The target was an S24/S26 family peptidase from a Bacteroidales bacterium.

Target sequence: MKTGRIVLPNAVMLGQVSEFLREGHSVVIMTKGQSMSPFIRGERDSVELVRQQQVEVGDIVLAQLTPGHYVLHRVNAISGDSLRLKGDGNLDGTELCSIQDVCGTAIAIIRPGDKRIDCLAPRWKRRFRRWTAAPRIVRRIFLGFYRRLKFL

Starting binder: QEVDNRNFRLEEYRDKDDGRRRWALKYYADGRWSRAPATPNADGSFTARLPDGRERRIEVPADAEFVPNDNQ

This is the structural model for those sequences.
Amino acid sequence: MKTGRIVLPNAVMLGQVSEFLREGHSVVIMTKGQSMSPFIRGERDSVELVRQQQVEVGDIVLAQLTPGHYVLHRVNAISGDSLRLKGDGNLDGTELCSIQDVCGTAIAIIRPGDKRIDCLAPRWKRRFRRWTAAPRIVRRIFLGFYRRLKFL
Amino acid sequence: QEVDNRNFRLEEYRDKDDGRRRWALKYYADGRWSRAPATPNADGSFTARLPDGRERRIEVPADAEFVPNDNQ
Repeated sequence: MKTGRIVLPNAVMLGQVSEFLREGHSVVIMTKGQSMSPFIRGERDSVELVRQQQVEVGDIVLAQLTPGHYVLHRVNAISGDSLRLKGDGNLDGTELCSIQDVCGTAIAIIRPGDKRIDCLAPRWKRRFRRWTAAPRIVRRIFLGFYRRLKFL
Repeated sequence: QEVDNRNFRLEEYRDKDDGRRRWALKYYADGRWSRAPATPNADGSFTARLPDGRERRIEVPADAEFVPNDNQ
């Protein structure tokens, strides 16, 4: 008789991840999808998350937009307790949420071979801020090249 | 961007000491892989005992898929 595993839906798994983060642990999760191109490639990259007291423009956050529905996107704008989130690979789409909806903030992007991009390093924070501020046309051009040539 | 559950899962294994089939919650936290013993409940959920002694209830939907290990 074979052993095996139970596949948990993302909503169940991320609910547990959110609890670990609230309790002060860091958690690594694998990413899926392409909405954080060019900085995160789904099914290749993982992110290391922690809960931080403050959220800044340019941070990558895991947020629960509605019960059981989570996104991993960049903070595009902050107004009081309101956040506007935007995927790095999105030209137009955004999401609105509250700071209370944030489960955690990425401190690292982890690539195959345990290669680590430190999201907190000054050079990466500057790159993230520049991407956040980039005009739509600049994003479109860079994403076009990225998808065609697979580098940025 | 969506996230993938490969880094956080319920796994069944065979205990080397007594040969019994047991469950564990496997997850990557605080810089390492961890395994927390998990006990199935009568309602189909699991109770995991975390390293700090806390118990964590994990809901398992009725449509959850069981994926066998590759070895025969």

All structures and binding effects described here were predicted by computer, not measured in a laboratory.

With serine in place of the binder's Asp4 and tyrosine in place of its Arg9, interaction with the target was predicted to be favoured. Loop residue 4 kept its backbone hydrogen bond to target Met30 but stopped packing against it. Strand residue 9 still lay against target Arg5, so tyrosine may have relieved repulsion between two arginines. This design became the template for further mutations.

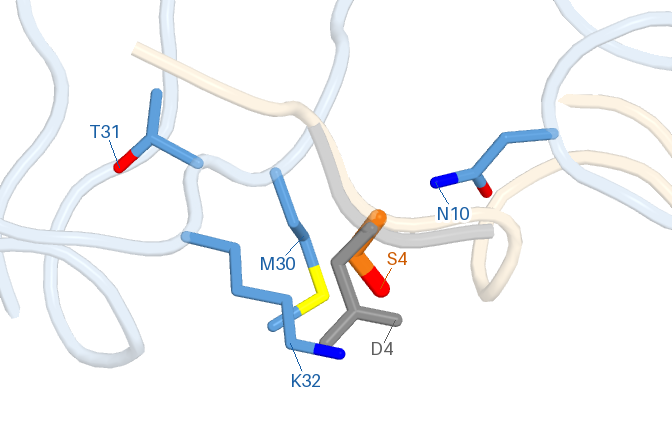
Serine (new side chain, orange) in place of Asp4 (old side chain, gray), with target Asn10, Met30, Thr31 and Lys32 in blue. Each close-up shows one of several predicted models, with close polar atoms joined by dashes; the text follows the consensus of the predictions, so the two can differ.

When threonine was put in place of Glu2 and histidine in place of Phe8, predicted binding weakened. Thr2 preserved the backbone bond to target Lys32. On the binder's first strand, His8 still met target Met13, Gln16 and Phe20, trading Leu8 for Val17. That largely hydrophobic surface may suit a polar ring less well.

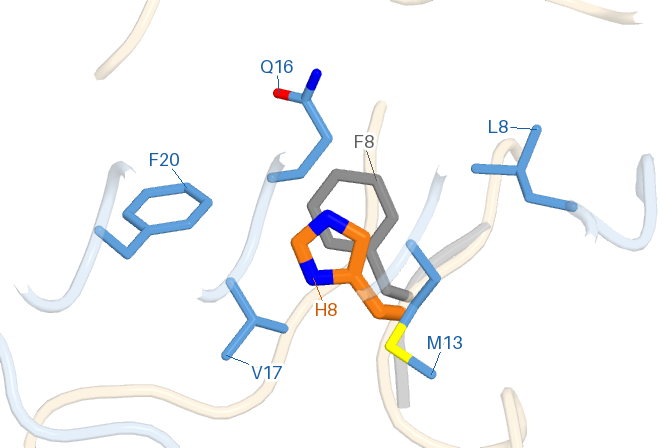
Histidine in place of Phe8, with target Leu8, Met13, Gln16, Val17 and Phe20.

Valine in place of Tyr27, together with serine in place of Ile58, hurt predicted binding badly. Val27 still reached target Phe20, and Ser58 rested on target Gln16, which isoleucine had only grazed. Both mutations shrank strand side chains, possibly loosening the binder's own packing, and its Phe46 lost touch with target Ile6.

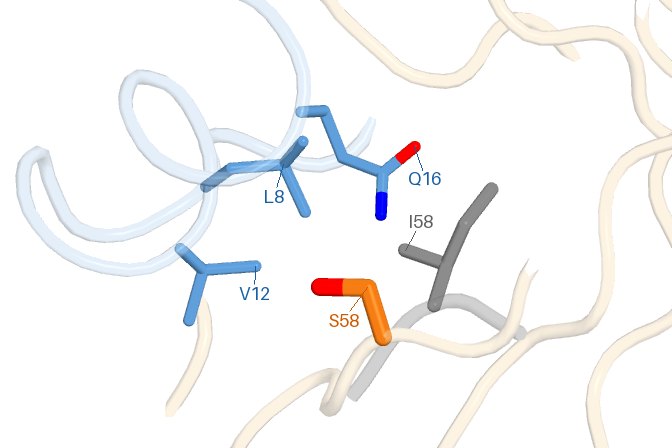
Serine in place of Ile58, with target Leu8, Val12 and Gln16.

Swapped into the template, glycine in place of Ser4 and threonine in place of Leu50 hardly altered computed binding. Gly4 gave up the backbone bond to target Met30, and Thr50 only brushed target Phe20, where leucine had packed. New binder contacts with target Val28 and Ile29 may have compensated. The template stayed as it was.

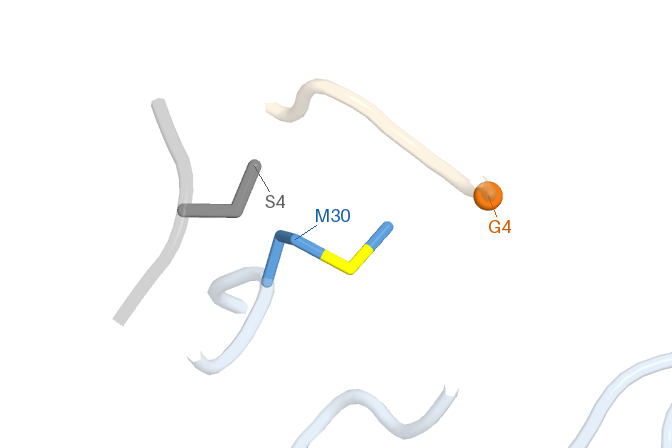
Glycine in place of Ser4 near target Met30, with the old binder overlaid on the new pose.

With phenylalanine in place of Val3, serine in place of Ala64 and tyrosine in place of Phe66, the modelled interaction was more favourable. Like valine, Phe3 reached from its loop to target Leu14, Ile29 and Leu72, but the larger ring also met Leu62, Tyr70 and Val71. The binder's Tyr66 added a hydrogen bond to the backbone of target Gly4, while Ser64 remained peripheral. Fuller coverage of a hydrophobic patch was a plausible explanation, though no mutation was tested alone. All three were carried forward.

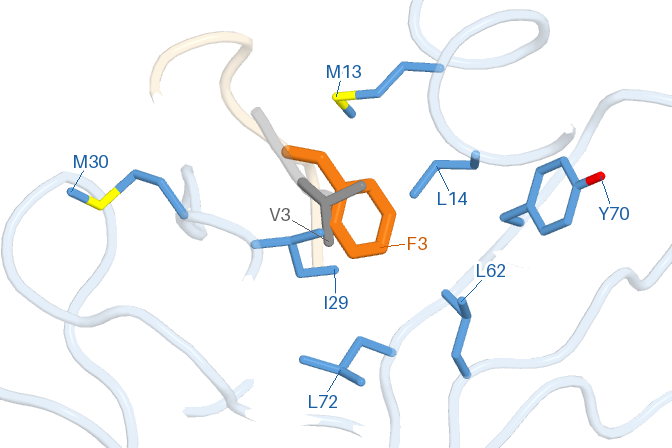
Phenylalanine in place of Val3, with target residues including Leu14, Ile29, Leu62, Tyr70 and Leu72.

When the binder took histidine in place of Asn7, tryptophan in place of Glu11 and aspartate in place of Ile58, predicted binding weakened sharply. Asn7 had hydrogen-bonded to the backbone of target Val28, whereas the two strand residues had made only glancing contact. This design could not be placed reliably on the target, leaving no new contacts to explain the loss.

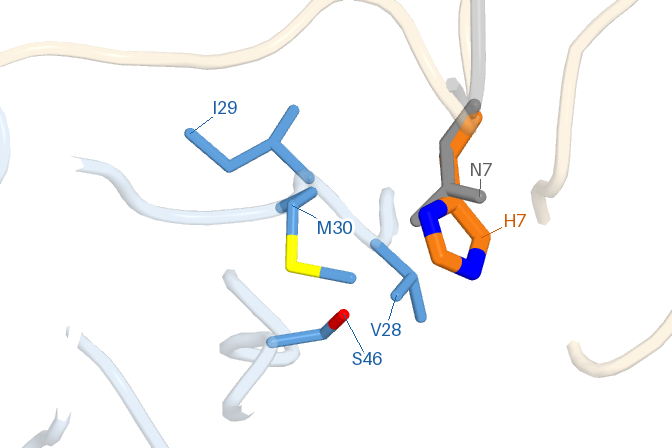
Histidine in place of Asn7, with target Val28, Ile29, Met30 and Ser46.

Asparagine in place of Arg14, paired with tyrosine in place of Arg21, was roughly neutral for predicted binding. Both strand arginines had leaned on target Met1. Asn14 made no lasting contact, while Tyr21 covered target Met1 and Thr3, suggesting that this end of the target did not need either positive charge. Neither mutation was kept.

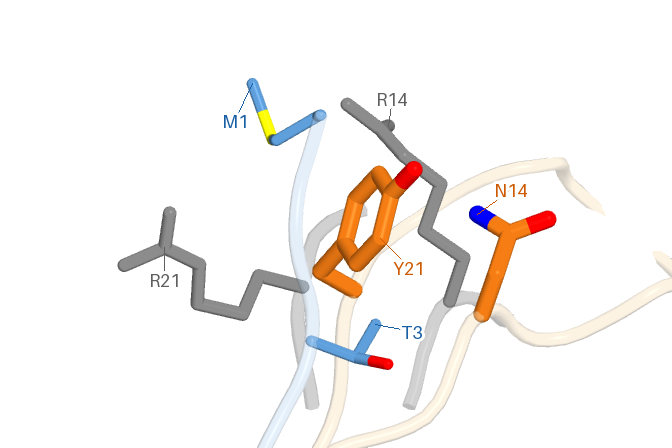
Tyrosine in place of Arg21 and asparagine in place of Arg14, with target Met1 and Thr3.

Introduced into the template, aspartate in place of Gln1 and serine in place of Asn5 boosted computed binding. Their own contacts did not explain why: residue 1 lost its backbone's hydrogen bond to target Ser35, and residue 5 eased away from target Val7. Between them, however, the binder's Phe3 gained packing against target Asn10 and Thr31, so the loop may have settled better. Both mutations joined the template.

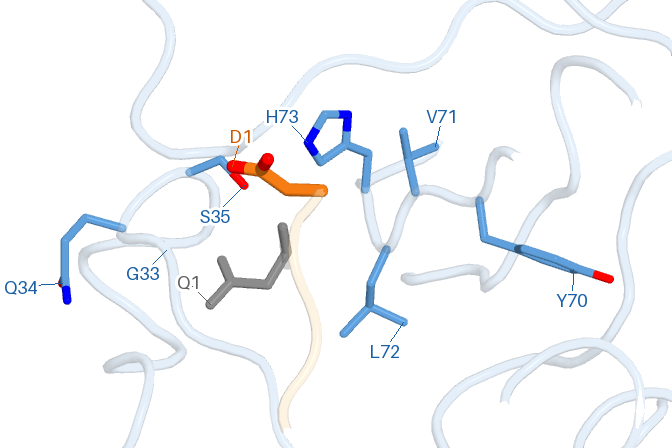
Aspartate in place of Gln1, with target Gly33 to Ser35 and Tyr70 to His73.

With proline in place of Glu2 and aspartate in place of Asn69, interaction was predicted to be disfavoured. Both loop positions kept their backbone bonds, to target Lys32 and Thr3 respectively. Asp69, whose charged side chain cannot donate a hydrogen bond, lost asparagine's additional bond to Thr3. The binder's Phe3 also stopped packing against target Asn10 and Thr31, and either loss could have mattered.

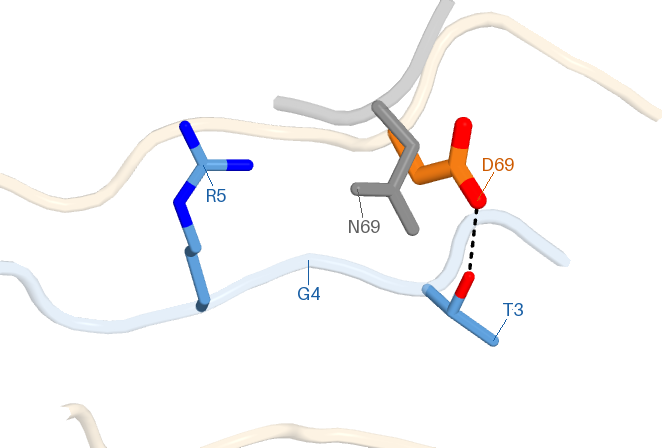
Aspartate in place of Asn69, with target Thr3, Gly4 and Arg5.

When proline in place of Glu2 was combined with methionine in place of Ala29, modelled binding weakened. On the second strand, alanine had scarcely reached the target, whereas Met29 lay against its Phe20 and His25. Yet the binder's Phe3 again lost packing with target Asn10 and Thr31, hinting that a rigid proline next door disturbed its fit.

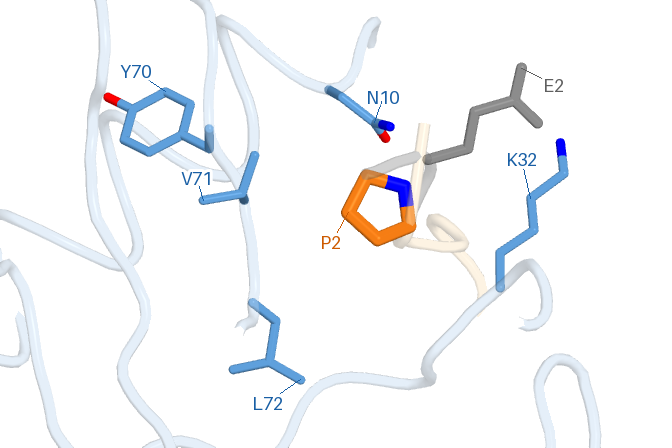
Proline in place of Glu2, with target Asn10, Lys32, Tyr70, Val71 and Leu72.

Proline in place of Glu2, this time with lysine in place of Arg6, hurt predicted binding. Pro2 retained the backbone bond to target Lys32, and Lys6 rested on target Met30 as arginine had. The binder's Phe3 lost packing against target Asn10, Tyr70 and Val71. Proline was the common suspect across these designs, although it never appeared alone.

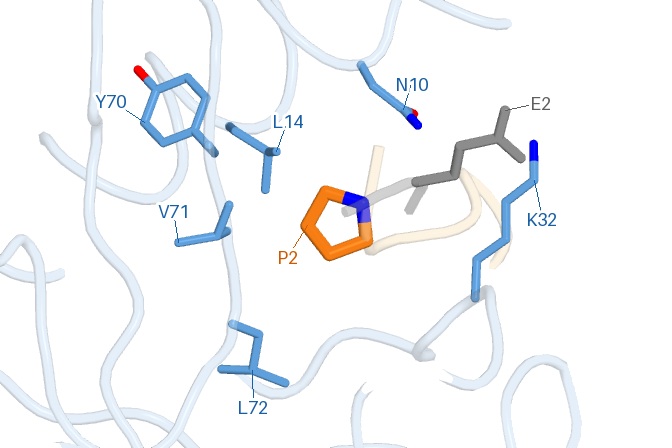
Proline in place of Glu2, with target Asn10, Leu14, Lys32 and Tyr70 to Leu72.

Swapped into the template, glycine in place of Asp1 and asparagine in place of Asp63 left computed binding about the same. Both loop aspartates had sat at the fringe of the interface. Gly1 merely skimmed target Asn10 and Asn63 settled against target Pro9, so neither negative charge seemed important. The template was retained.

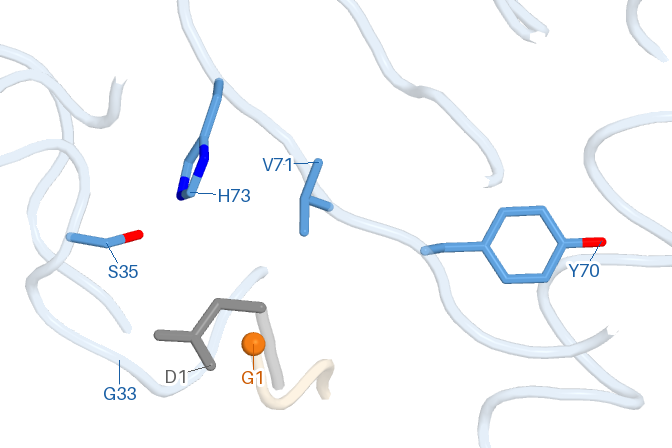
Glycine in place of Asp1, with target Gly33, Ser35, Tyr70, Val71 and His73.

With methionine in place of Tyr27 and valine in place of Ala29, the predicted interaction was essentially unaffected. Met27 took over tyrosine's contact with target Phe20, and Val29 gained one with target His25. A long, flexible hydrophobic side chain could apparently stand in for the ring, but the pair was not adopted.

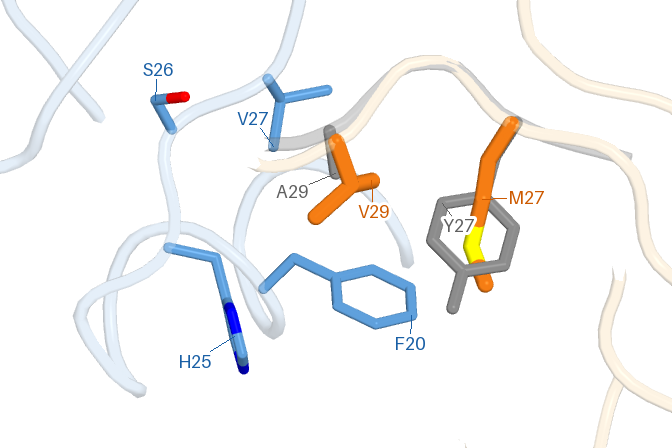
Valine in place of Ala29 and methionine in place of Tyr27, with target Phe20, His25, Ser26 and Val27.

When lysine was put in place of Arg14 and phenylalanine in place of both Val60 and Ser64, binding was predicted to weaken. Lys14 found no stable partner. Both rings pressed against target Ile6 and Pro9 from a loop where their predecessors had made only light contact. Elsewhere, the binder's Glu12 lost contacts with target Thr3 and Gly4, so the extra bulk may have shifted the neighbouring interface.

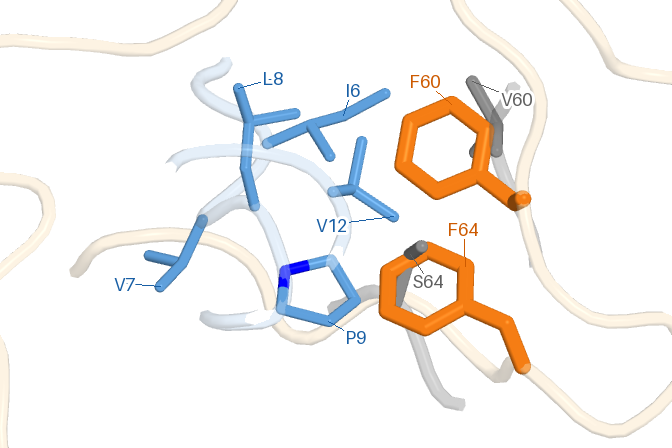
Phenylalanine in place of both Val60 and Ser64, with target Ile6 to Pro9 and Val12.

Histidine in place of Phe3, alongside tyrosine in place of Arg56, severely hurt modelled binding. His3 abandoned the hydrophobic patch that phenylalanine had covered. On the fifth strand, Tyr56 lay along the target helix and hydrogen-bonded to its Glu23, but a neutral side chain could not reproduce arginine's salt bridges to target Glu19 and Glu23. Both losses may have contributed.

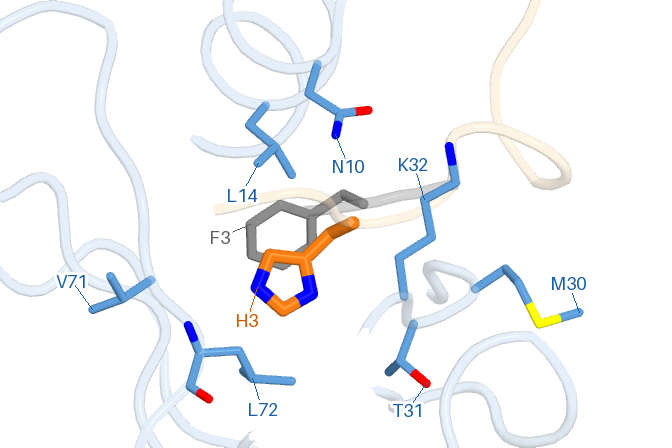
Histidine in place of Phe3, with target residues including Asn10, Leu14, Lys32, Val71 and Leu72.

Brought into the template, glutamate in place of Asp1, valine in place of Glu2 and leucine in place of Phe8 impaired predicted binding. Glu1 stayed marginal, and Val2 held the backbone bond to target Lys32. The leucine kept target Met13, Gln16 and Phe20 but missed target Leu8 and Val17, suggesting that reach mattered here as well as hydrophobicity.

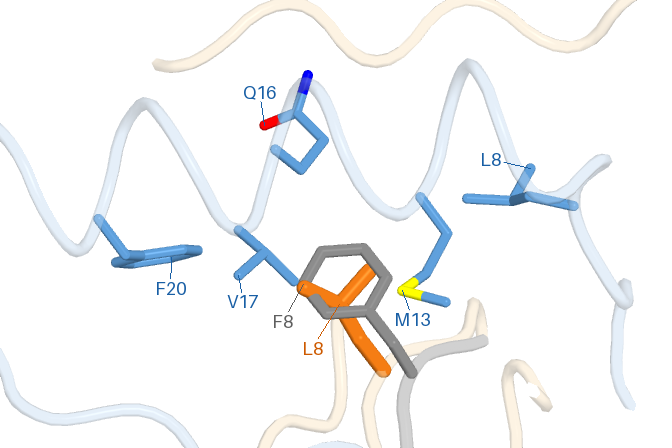
Leucine in place of Phe8, with target Leu8, Met13, Gln16, Val17 and Phe20.

With asparagine in place of Phe3 and glycine in place of Asp30, the computed interaction was strongly disfavoured. Small, polar Asn3 held none of the ring's contacts, and its loop neighbours lost their backbone bonds to target Met30 and Lys32. In another loop, Gly30 preserved only a remnant of aspartate's hydrogen-bond network with target His25 and Ser26. Two separate anchors seemed to have loosened together.

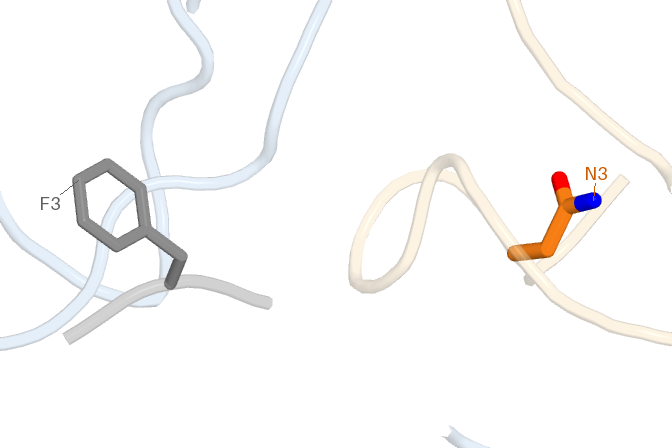
Asparagine in place of Phe3, with the old binder overlaid on the new pose and no target residue near enough to draw.

When aspartate was put in place of both Glu2 and Phe3, predicted binding weakened. Asp2 lost the backbone bond to target Lys32, while Asp3 left the hydrophobic patch and only grazed target Met30 and Glu43. Burying a charge among nonpolar side chains is costly, which probably helped displace the loop.

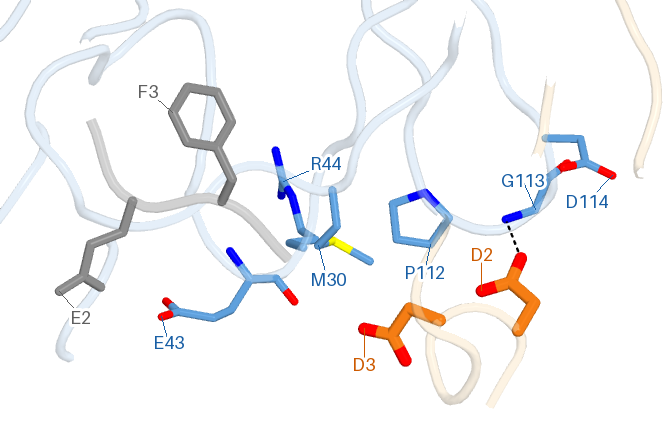
Aspartate in place of both Phe3 and Glu2 near target Met30, Glu43 and Arg44, with the old binder overlaid on the new pose.

The best design overall was the template carrying Asp1, Phe3, Ser4, Ser5, Tyr9, Ser64 and Tyr66. It was predicted to bind far better than the starting binder, and its interface was modelled with confidence.

Final binder: DEFSSRNFYLEEYRDKDDGRRRWALKYYADGRWSRAPATPNADGSFTARLPDGRERRIEVPADSEYVPNDNQ

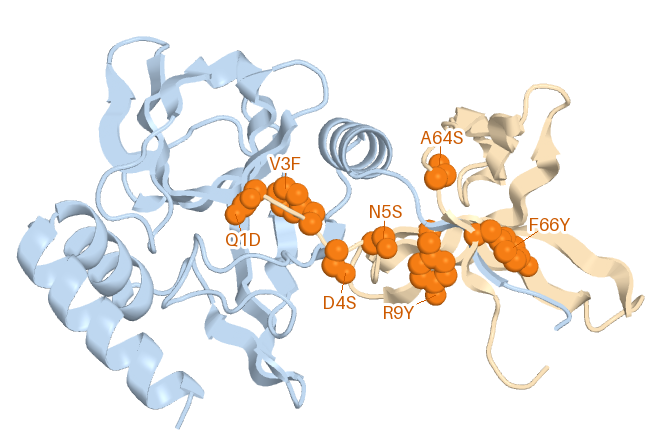
The final complex, with the target in pale blue, the binder in pale orange and side chains that differ from the start as orange spheres.

The predictions favoured a binder with large hydrophobic rings at two positions: Phe3 against the target patch around Leu14, Ile29, Leu62 and Leu72, and Phe8 against the target helix at Met13, Val17 and Phe20. Around these, the preferred design paired its backbone with target Thr3 to Val7 and with Val28, Met30 and Lys32. It also offered an uncharged tyrosine at position 9 to target Arg5, a hydrogen-bonding aspartate at 30 to target His25 and Ser26, and arginines at 54 and 56 to the target helix's glutamates.

Because mutations always came in groups, lessons about single binder positions remained inferences. The predictions argued against polar or charged residues at 3 and 58, smaller or more polar ones at 8, bulky rings at 60 and 64 together, and replacing Glu2, particularly with proline. They tolerated changes at positions 1, 21 and 63, and gave little reason to add contacts at the edges if doing so disturbed Phe3.